# Side-chain swaps in a minibinder for a short chain dehydrogenase

The target is a short chain dehydrogenase from Nocardioides.

Target sequence: MHLRWRLCVVVGGGTGPGHEVCLRLARAGAGLLVVDTDGAAAESTAELARSSRVSAWSLKADPTDDQDLDLLAARARDLGGADLVVITGVDPARGPDVAARLVAEPRMVGLVGDDDVRVAVAAVEHLGAAEPGTAVVIG

Starting binder sequence: SLFYTLTKQQRIDVRNEAARQANIEWKAIIEEMYGPHPTMELLDKHEDLYGEIHDRKVDELVEEALAQ

This is the structural model for those sequences.
């Protein structure tokens, strides 16, 4: 699947399943905005993503904070607007509110968290390639 | 490589701009070959070309950064 001209915003992208999603999306050609409360983890992930010949930016932001969501939305807009949003590392019930700040009328998809990060990553890659404007909540 | 003589921020900026420029050039080439809606199989066929364009853009941007 090719994501070559897509911008993917990954909330919780510095650690855990979000980190793996970032690396997989970058290998599929996506540009990334890697968002995490741990700014150093977000930047480390973005640096690894750039080795796949894609653009990647990091942002320290807490998705439970409305001011940080405003900054996140503004940053995504400056980068050309999110085509795919992945949300992990927060209460899944927050997913729709976070996604709505990033994409108008997002197509919400919930992935039940499990130990098989590989399956979750494959689903995100497939969904992102097929339907721009999708928001995936992992967790 | 001269890329690693740049500062960390310069390396970030070079890689991000190289990808931006490579996407534009690669997209234009692909659309000239196949029109605006190529299949994913056709895009996969030309991933090596994307890599070549990207790496050339990195080299050009490194030279520009060092000349400043």
């Amino acid at each position: 699947m090719h994501l070559r001209w897509r911008l993917c915003v990954v909330v919780g992208g510095g650690t855990g399943p979000g980190h793996e999603v970032c690396l997989r999306l970058a290998r599929a050609g996506a540009g990334l905005l890697v968002v995490d409360t741990d700014g150093a983890a977000a930047e480390s992930t973005a640096e690894l993503a750039r080795s796949s010949r894609v653009s990647a930016w990091s942002l320290k932001a807490d998705p439970t904070d409305d001011q940080d969501l405003d900054l996140l939305a503004a940053r995504a807009r400056d980068l050309g607007g999110a085509d795919l949003v992945v949300i992990t590392g927060v209460d899944p019930a927050r997913g729709p509110d976070v996604a709505a700040r990033l994409v108008a009328e997002p197509r919400m998809v919930g992935l039940v968290g499990d130990d098989d990060v590989r399956v979750a990553v494959a689903a995100v890659e497939h969904l992102g390639a097929a339907e721009p404007g999708t928001a995936v909540v992992i967790g | 490589s001269l890329f690693y003589t740049l500062t960390k921020q310069q390396r970030i900026d070079v890689r991000n701009e190289a990808a931006r420029q490579a996407n534009i050039e690669w997209k234009a080439i692909i659309e000239e070959m196949y029109g605006p809606h190529p299949t994913m199989e056709l895009l996969d066929k030309h991933e090596d070309l994307y890599g070549e364009i990207h790496d050339r853009k990195v080299d050009e941007l490194v030279e520009e950064a060092l000349a400043q």

All structures and binding effects described here are inferred by computation, not observed in experiments.

## 1. Binder positions 16 and 23

What happens when Asn16→Gly/Asn23→Ser shortens two side chains on the binder's first helix? Predicted binding is far weaker than for the starting design, which remains the incumbent. Asn16 hydrogen-bonds with target Ser55 and the backbone of Ala56 while resting against Trp57, and Asn23 touches target Arg4. The variant cannot be placed reliably. Losing the Asn16 amide is a plausible cause, though glycine may also loosen the helix and the second swap may contribute.

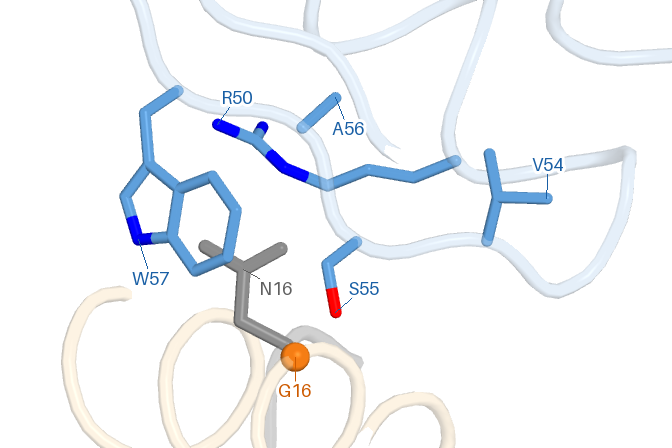
Asn16→Gly, with the old side chain in gray, the new residue in orange, and target residues including Ser55, Ala56 and Trp57 in blue. The close-ups each come from a single predicted structure, whose polar contacts are dashed; the discussion ignores those that don't recur across predictions.

## 2. Binder position 47

Does Glu47→Asp, a shorter acid on the second helix, make a difference? The swap is predicted to be neutral, and the incumbent stays. Aspartate preserves the salt bridge to target Arg4 and also touches target Met1. With the negative charge kept, either length seems acceptable.

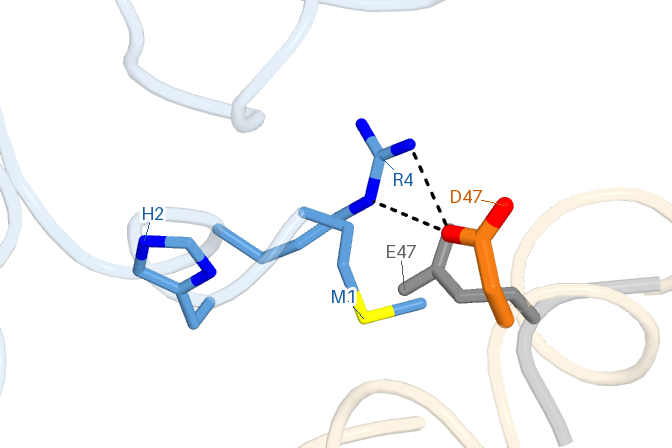
Glu47→Asp beside target Met1, His2 and Arg4.

## 3. Binder positions 27 and 43

How does Lys27→Arg/Leu43→His, one swap on each helix, fare? It scores far below the incumbent. Both original side chains lie against target Trp5, and Leu43 also meets target His2. No dependable pose emerges for the variant. Polar histidine may cover the tryptophan ring less well than leucine does, but its effect cannot be separated from the arginine's.

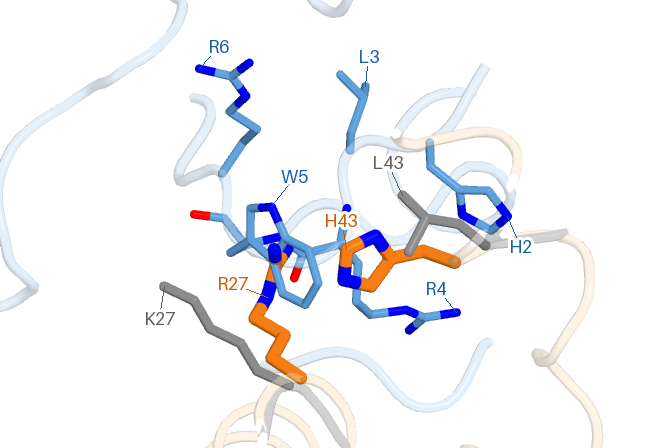
Lys27→Arg/Leu43→His around target His2 and Trp5.

## 4. Binder positions 20 and 47

What about Arg20→Lys/Glu47→Arg, which keeps one charge and reverses another? Predicted affinity is much lower. Arg20 only grazes target Ser55, whereas Glu47 pairs with target Arg4. The variant's placement is uncertain, but the likelier culprit is the reversal, which would set two positive groups where a salt bridge stood.

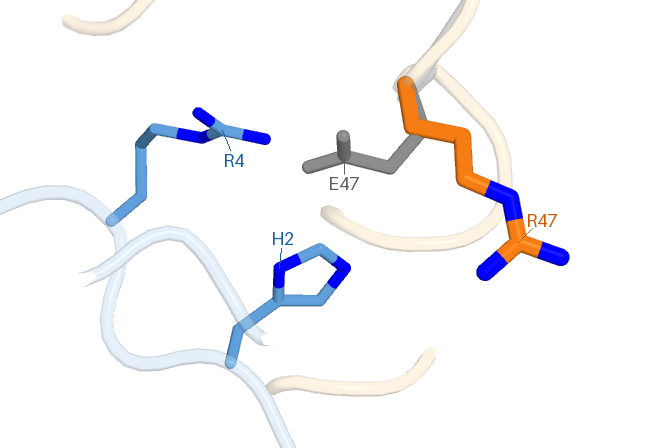
Glu47→Arg near target His2 and Arg4.

## 5. Binder positions 16 and 43

Suppose two residues shrink but keep their general character: what does Asn16→Ser/Leu43→Val do? It is predicted to be strongly deleterious, and no convincing complex forms. Serine may be too short to reproduce the bonds from Asn16 to the target strand at Ser55 and Ala56. Valine has less reach than leucine toward target His2 and Trp5, and suits a helix less well. Either could be responsible.

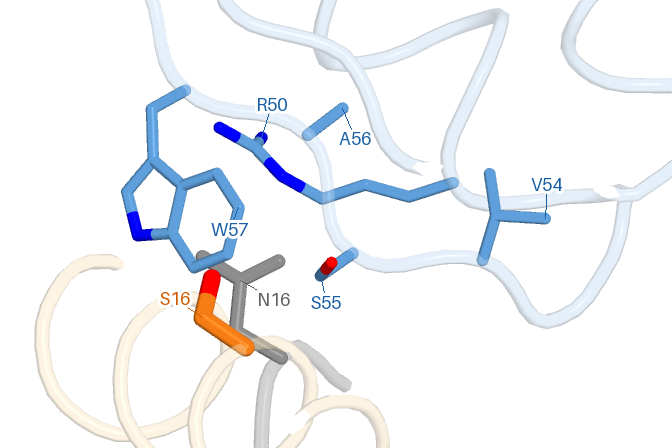
Asn16→Ser with target Ser55, Ala56 and Trp57.

## 6. Binder positions 16 and 50

And if that serine comes with a larger ring, in Asn16→Ser/Tyr50→Trp? The variant scores far below the incumbent. Ser16 touches target Trp57 but makes none of the asparagine's hydrogen bonds. Trp50 lies against target Trp5, giving up the tyrosine's hydrogen bonds to target Arg4 and the Arg53 backbone.

The whole binder shifts, bringing its Arg20 against target Leu79 and shedding contacts with target Arg50, Arg53 and Val54. Hydrogen bonds are directional, so the original pair may help fix the binder's alignment.

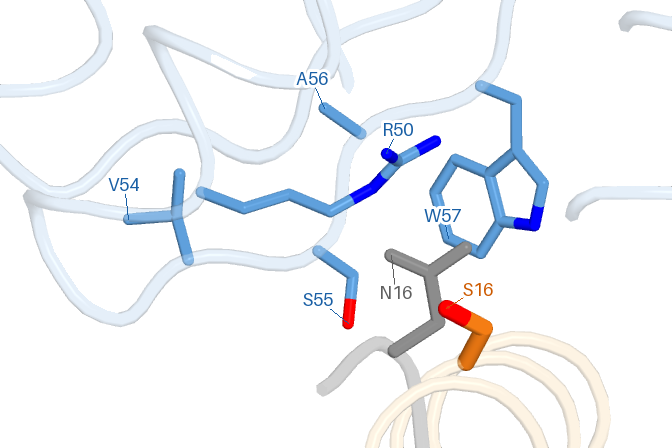
Asn16→Ser with target Arg50 and the stretch from Val54 to Trp57.

## 7. Binder position 12

Does moving a methyl branch, through Ile12→Leu, matter? Predicted binding is much weaker. Both isomers rest against target Arg50, and the one contact lost lies elsewhere, between binder Tyr50 and target Arg53. The position may be sensitive to shape, but the contacts do not explain so large a drop.

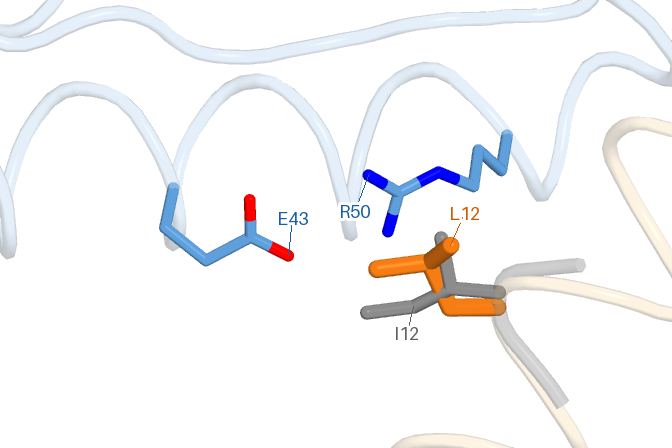
Ile12→Leu near target Glu43 and Arg50.

## 8. Binder positions 15 and 51

What comes of two alanines, Arg15→Ala/Gly51→Ala? Predicted affinity is higher, and this variant becomes the incumbent. Ala15 still touches target Arg50, without bringing a second positive charge alongside it. Ala51 settles against target Arg53, which glycine hardly reached, and binder Lys8 gains a contact with target Glu43. Less repulsion, fuller packing and a steadier helix are all reasonable explanations, and neither swap can claim the gain alone.

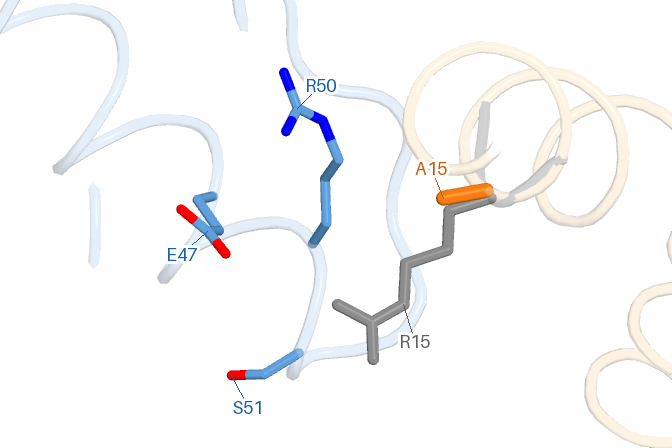
Arg15→Ala with the target's Glu47, Arg50 and Ser51.

## 9. Binder position 16

How does a longer, nonpolar side chain do in Asn16→Met? It scores far below the new incumbent and yields no trustworthy pose. Methionine could in principle lean on target Trp57, but it has no amide to offer the Ala56 backbone. This single swap shows that Asn16 matters in its own right. Together with the glycine and serine variants, it suggests a need for both the length and the hydrogen bonding of asparagine.

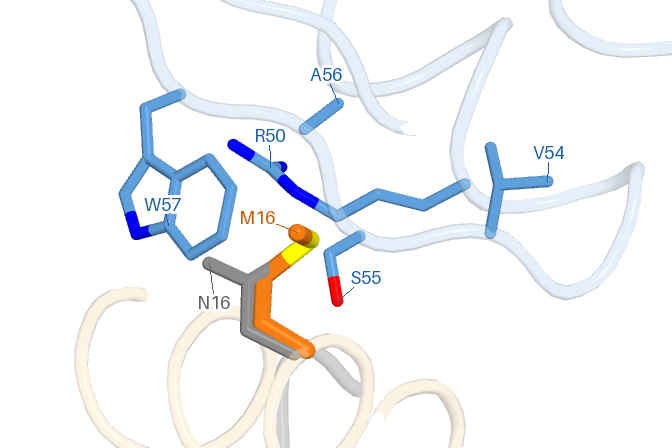
Asn16→Met beside target Ser55, Ala56 and Trp57.

## 10. Binder positions 47 and 51

What do two lysines, Glu47→Lys/Ala51→Lys, bring to the second helix? Predicted binding is far weaker. The incumbent offers an acid to target Arg4 and a small methyl group to target Arg53. The variant, whose position is unresolved, would confront both arginines with positive charge. Repulsion fits the earlier arginine at binder position 47, although crowding at 51 is also possible.

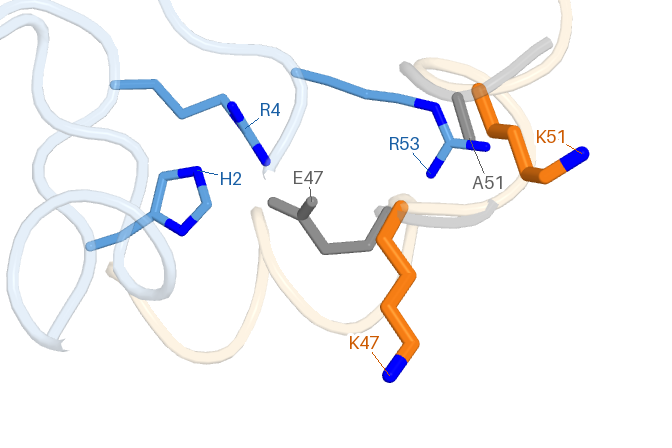
Glu47→Lys/Ala51→Lys with target His2, Arg4 and Arg53.

## 11. Binder positions 26 and 40

Where does Trp26→Phe/Met40→Glu, a smaller ring and a new acid, lead? The pair is predicted to be beneficial, and both swaps enter the incumbent. Phe26 keeps the tryptophan's contacts with target Arg4 and Trp5 and adds Met1, while Glu40 meets target His2 as methionine did.

Binder Asn23 gains a backbone hydrogen bond with target Trp5, and binder Tyr50 touches target Met1 and hydrogen-bonds to Arg4. The contact between binder Lys8 and target Glu43 disappears. The smaller ring may let the target's N-terminal loop sit more snugly, though the two swaps are not separated here.

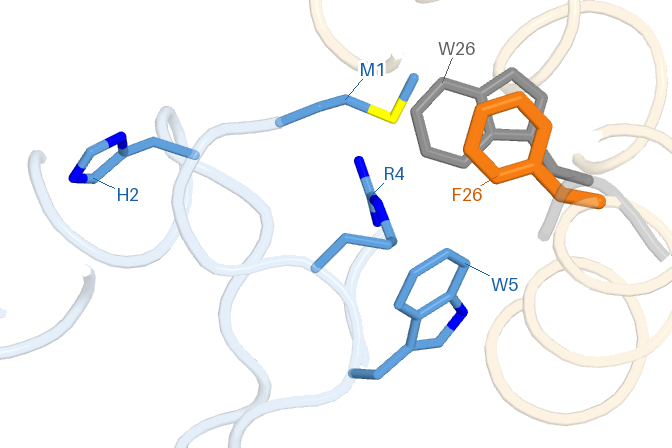
Trp26→Phe among target Met1, His2, Arg4 and Trp5.

## 12. Binder position 15

What is the effect of added hydrophobic bulk in Ala15→Ile? Predicted affinity is far lower. Alanine touches target Arg50, but isoleucine finds no consistent partner, and the bond between binder Asn23 and target Trp5 is lost. Size alone is an unlikely reason, since arginine fitted here at the start. Branching close to the backbone may be the difficulty.

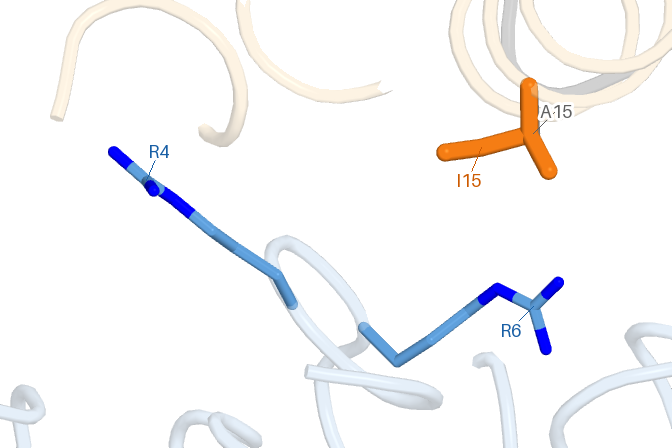
Ala15→Ile shown with target Arg4 and Arg6.

## 13. Binder positions 19 and 26

How about growing one residue and removing another's ring, with Ala19→Gln/Phe26→Leu? This variant scores far below the incumbent and has no well-defined placement. Ala19 sits against target Val54 and Ser55, where glutamine may not fit. Leucine lacks the flat face that Phe26 presents to target Met1, Arg4 and Trp5. One change or both could unseat the binder.

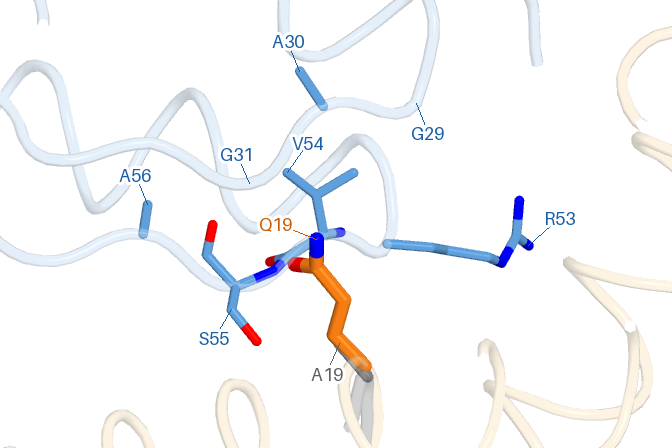
Ala19→Gln near target Arg53, Val54 and Ser55.

## 14. Binder positions 40 and 47

What follows when Glu40→Leu/Glu47→Asn replaces two acids? The combination is predicted to be strongly deleterious. In the incumbent, Glu40 touches target His2 and Glu47 now lies against target Met1. Their replacements meet target Arg6 and Trp5 respectively, suggesting a rearranged interface. Negative charge may help align the binder with this arginine-bearing segment even without a persistent salt bridge.

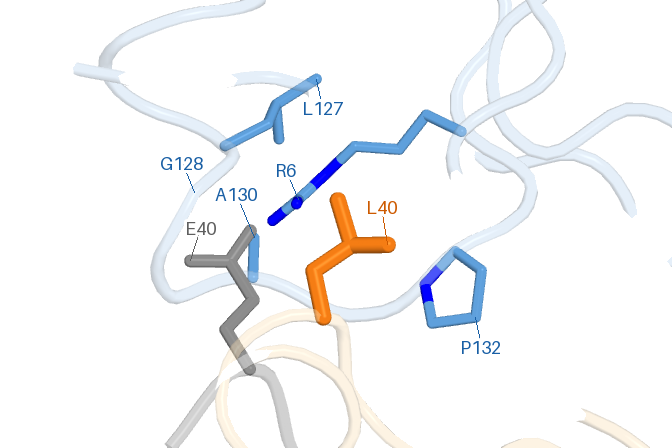
Glu40→Leu with target Arg6, Leu127 and Pro132.

## 15. Binder position 19

Does a hydroxyl, added by Ala19→Ser, change anything? Predicted binding is about the same, so alanine stays. Serine retains the contacts with target Val54 and Ser55 and hydrogen-bonds to the target's Arg53 backbone. Meanwhile binder Phe26, Asp44 and Glu47 lose their hold on target Met1. Those losses, or the cost of taking a hydroxyl out of water, may cancel the new bond.

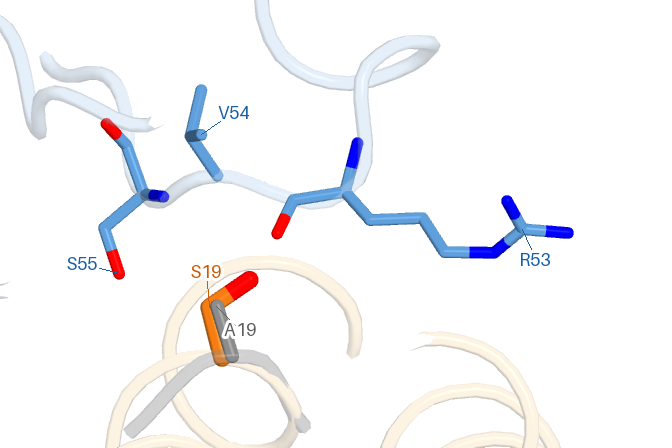
Ala19→Ser beside target Arg53, Val54 and Ser55.

## 16. Binder positions 44 and 55

How does the second helix respond to Asp44→Ser/Asp55→Gly? Predicted affinity is much lower, with no reliable bound arrangement. Asp44 hydrogen-bonds to the backbone of target Met1, and Asp55 forms a salt bridge with target Arg53. Removing both probably releases two separate anchors, and glycine may weaken the helix too. Their individual shares are unknown.

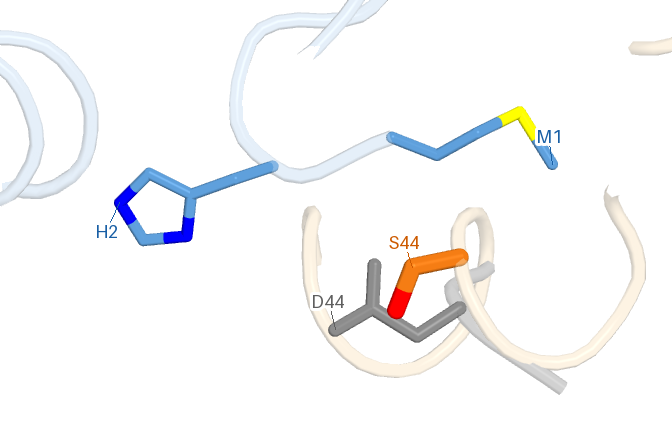
Asp44→Ser near target Met1 and His2.

## 17. Binder position 15

What does a long, uncharged polar side chain do in Ala15→Gln? The variant scores above the incumbent and takes its place. Glutamine rests against target Arg50 just as alanine did, so the contacts alone do not explain the gain. It may offer more surface than alanine while avoiding both the charge of arginine and the early branch of isoleucine.

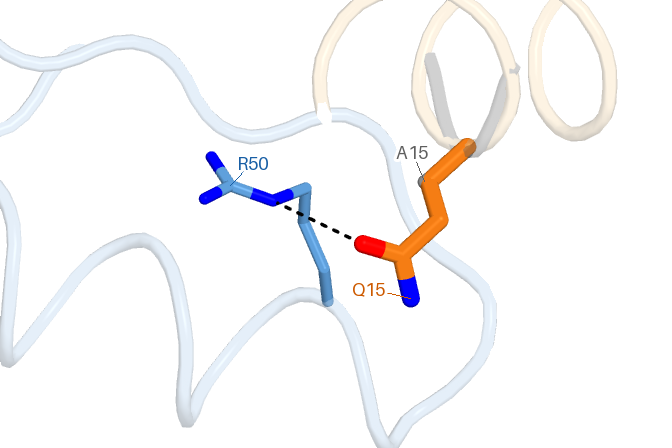
Ala15→Gln next to target Arg50.

## 18. Binder position 40

What if Glu40→Ala trims this acid to a methyl group? The swap is predicted to be neutral, and glutamate is retained. Glu40 now hydrogen-bonds to target His2, which alanine scarcely reaches. Binder Leu43 picks up a contact with that histidine, perhaps compensating. Binder Asn23 also loses a hydrogen bond to target Arg4, and binder Phe26 and Glu47 part from target Met1, at no evident cost. Glu40 thus looks dispensable, which hints that Phe26 mattered more in their joint gain.

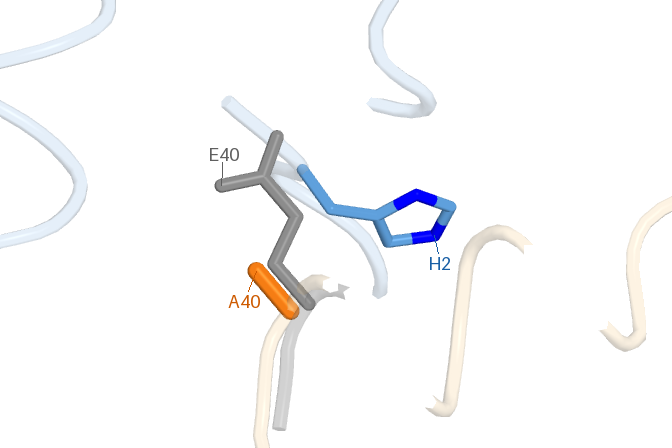
Glu40→Ala next to target His2.

## 19. Binder position 12

How does Ile12→Asp, an acid in place of a hydrocarbon, turn out? Predicted binding is far weaker. Isoleucine leans on target Arg50, but aspartate makes no lasting contact despite its complementary charge, and binder Asn23 loses its hydrogen bond to target Arg4. Since leucine also fares poorly, this site seems to favor the particular nonpolar shape of isoleucine.

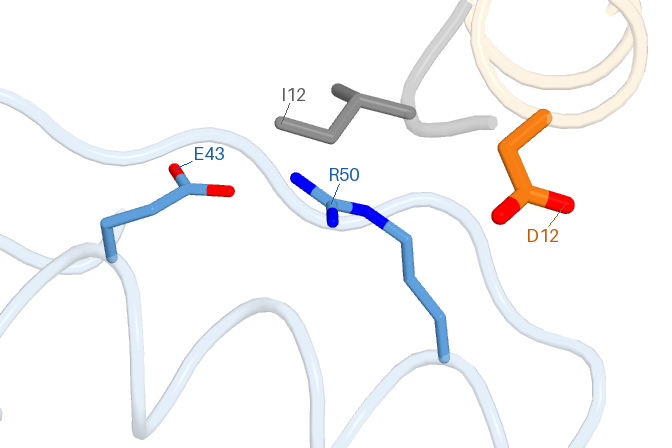
Ile12→Asp near target Glu43 and Arg50.

## The final design and what the target favors

The best design is variant 17, which carries Arg15→Gln/Trp26→Phe/Met40→Glu/Gly51→Ala relative to the start. Its predicted binding is far stronger than the starting design's, and its interface is modelled with confidence.

Final binder sequence: SLFYTLTKQQRIDVQNEAARQANIEFKAIIEEMYGPHPTEELLDKHEDLYAEIHDRKVDELVEEALAQ

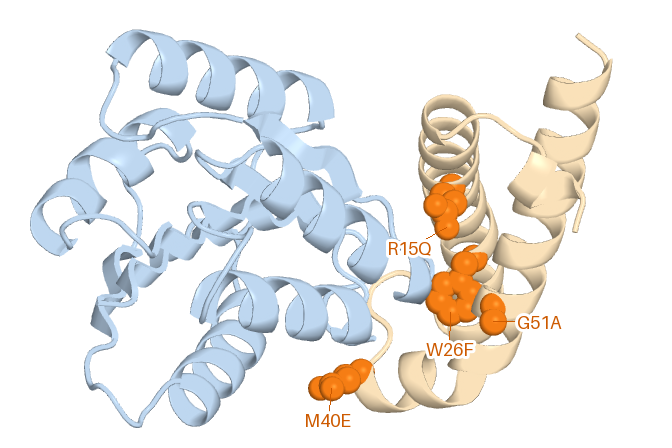
The final complex, with the target in pale blue, the binder in pale orange and side chains that differ from the start as orange spheres.

Along the target stretch from Val54 to Trp57, the predictions favor a hydrogen-bonding asparagine at binder position 16 and a small residue, alanine or serine, at 19. Against target Arg50, they favor binder Ile12 and an uncharged Gln15.

The target's N-terminal loop is held by the binder's aromatic Phe26, the aliphatic chains of Lys27 and Leu43, and polar Asn23 and Asp44, with either acid accepted at 47 and some latitude at 40. Binder Tyr50 links that loop to target Arg53, which is also met by the binder's small Ala51, its His54 and its acidic Asp55. Support for many of these comes only from paired swaps or modelled contacts.

The predictions argue against replacing binder Asn16 or Ile12, and against isoleucine at 15. More tentatively, they disfavor bulk at 19, positive charge at 47 or 51, and stripping the second helix of the acids that face this arginine-rich surface.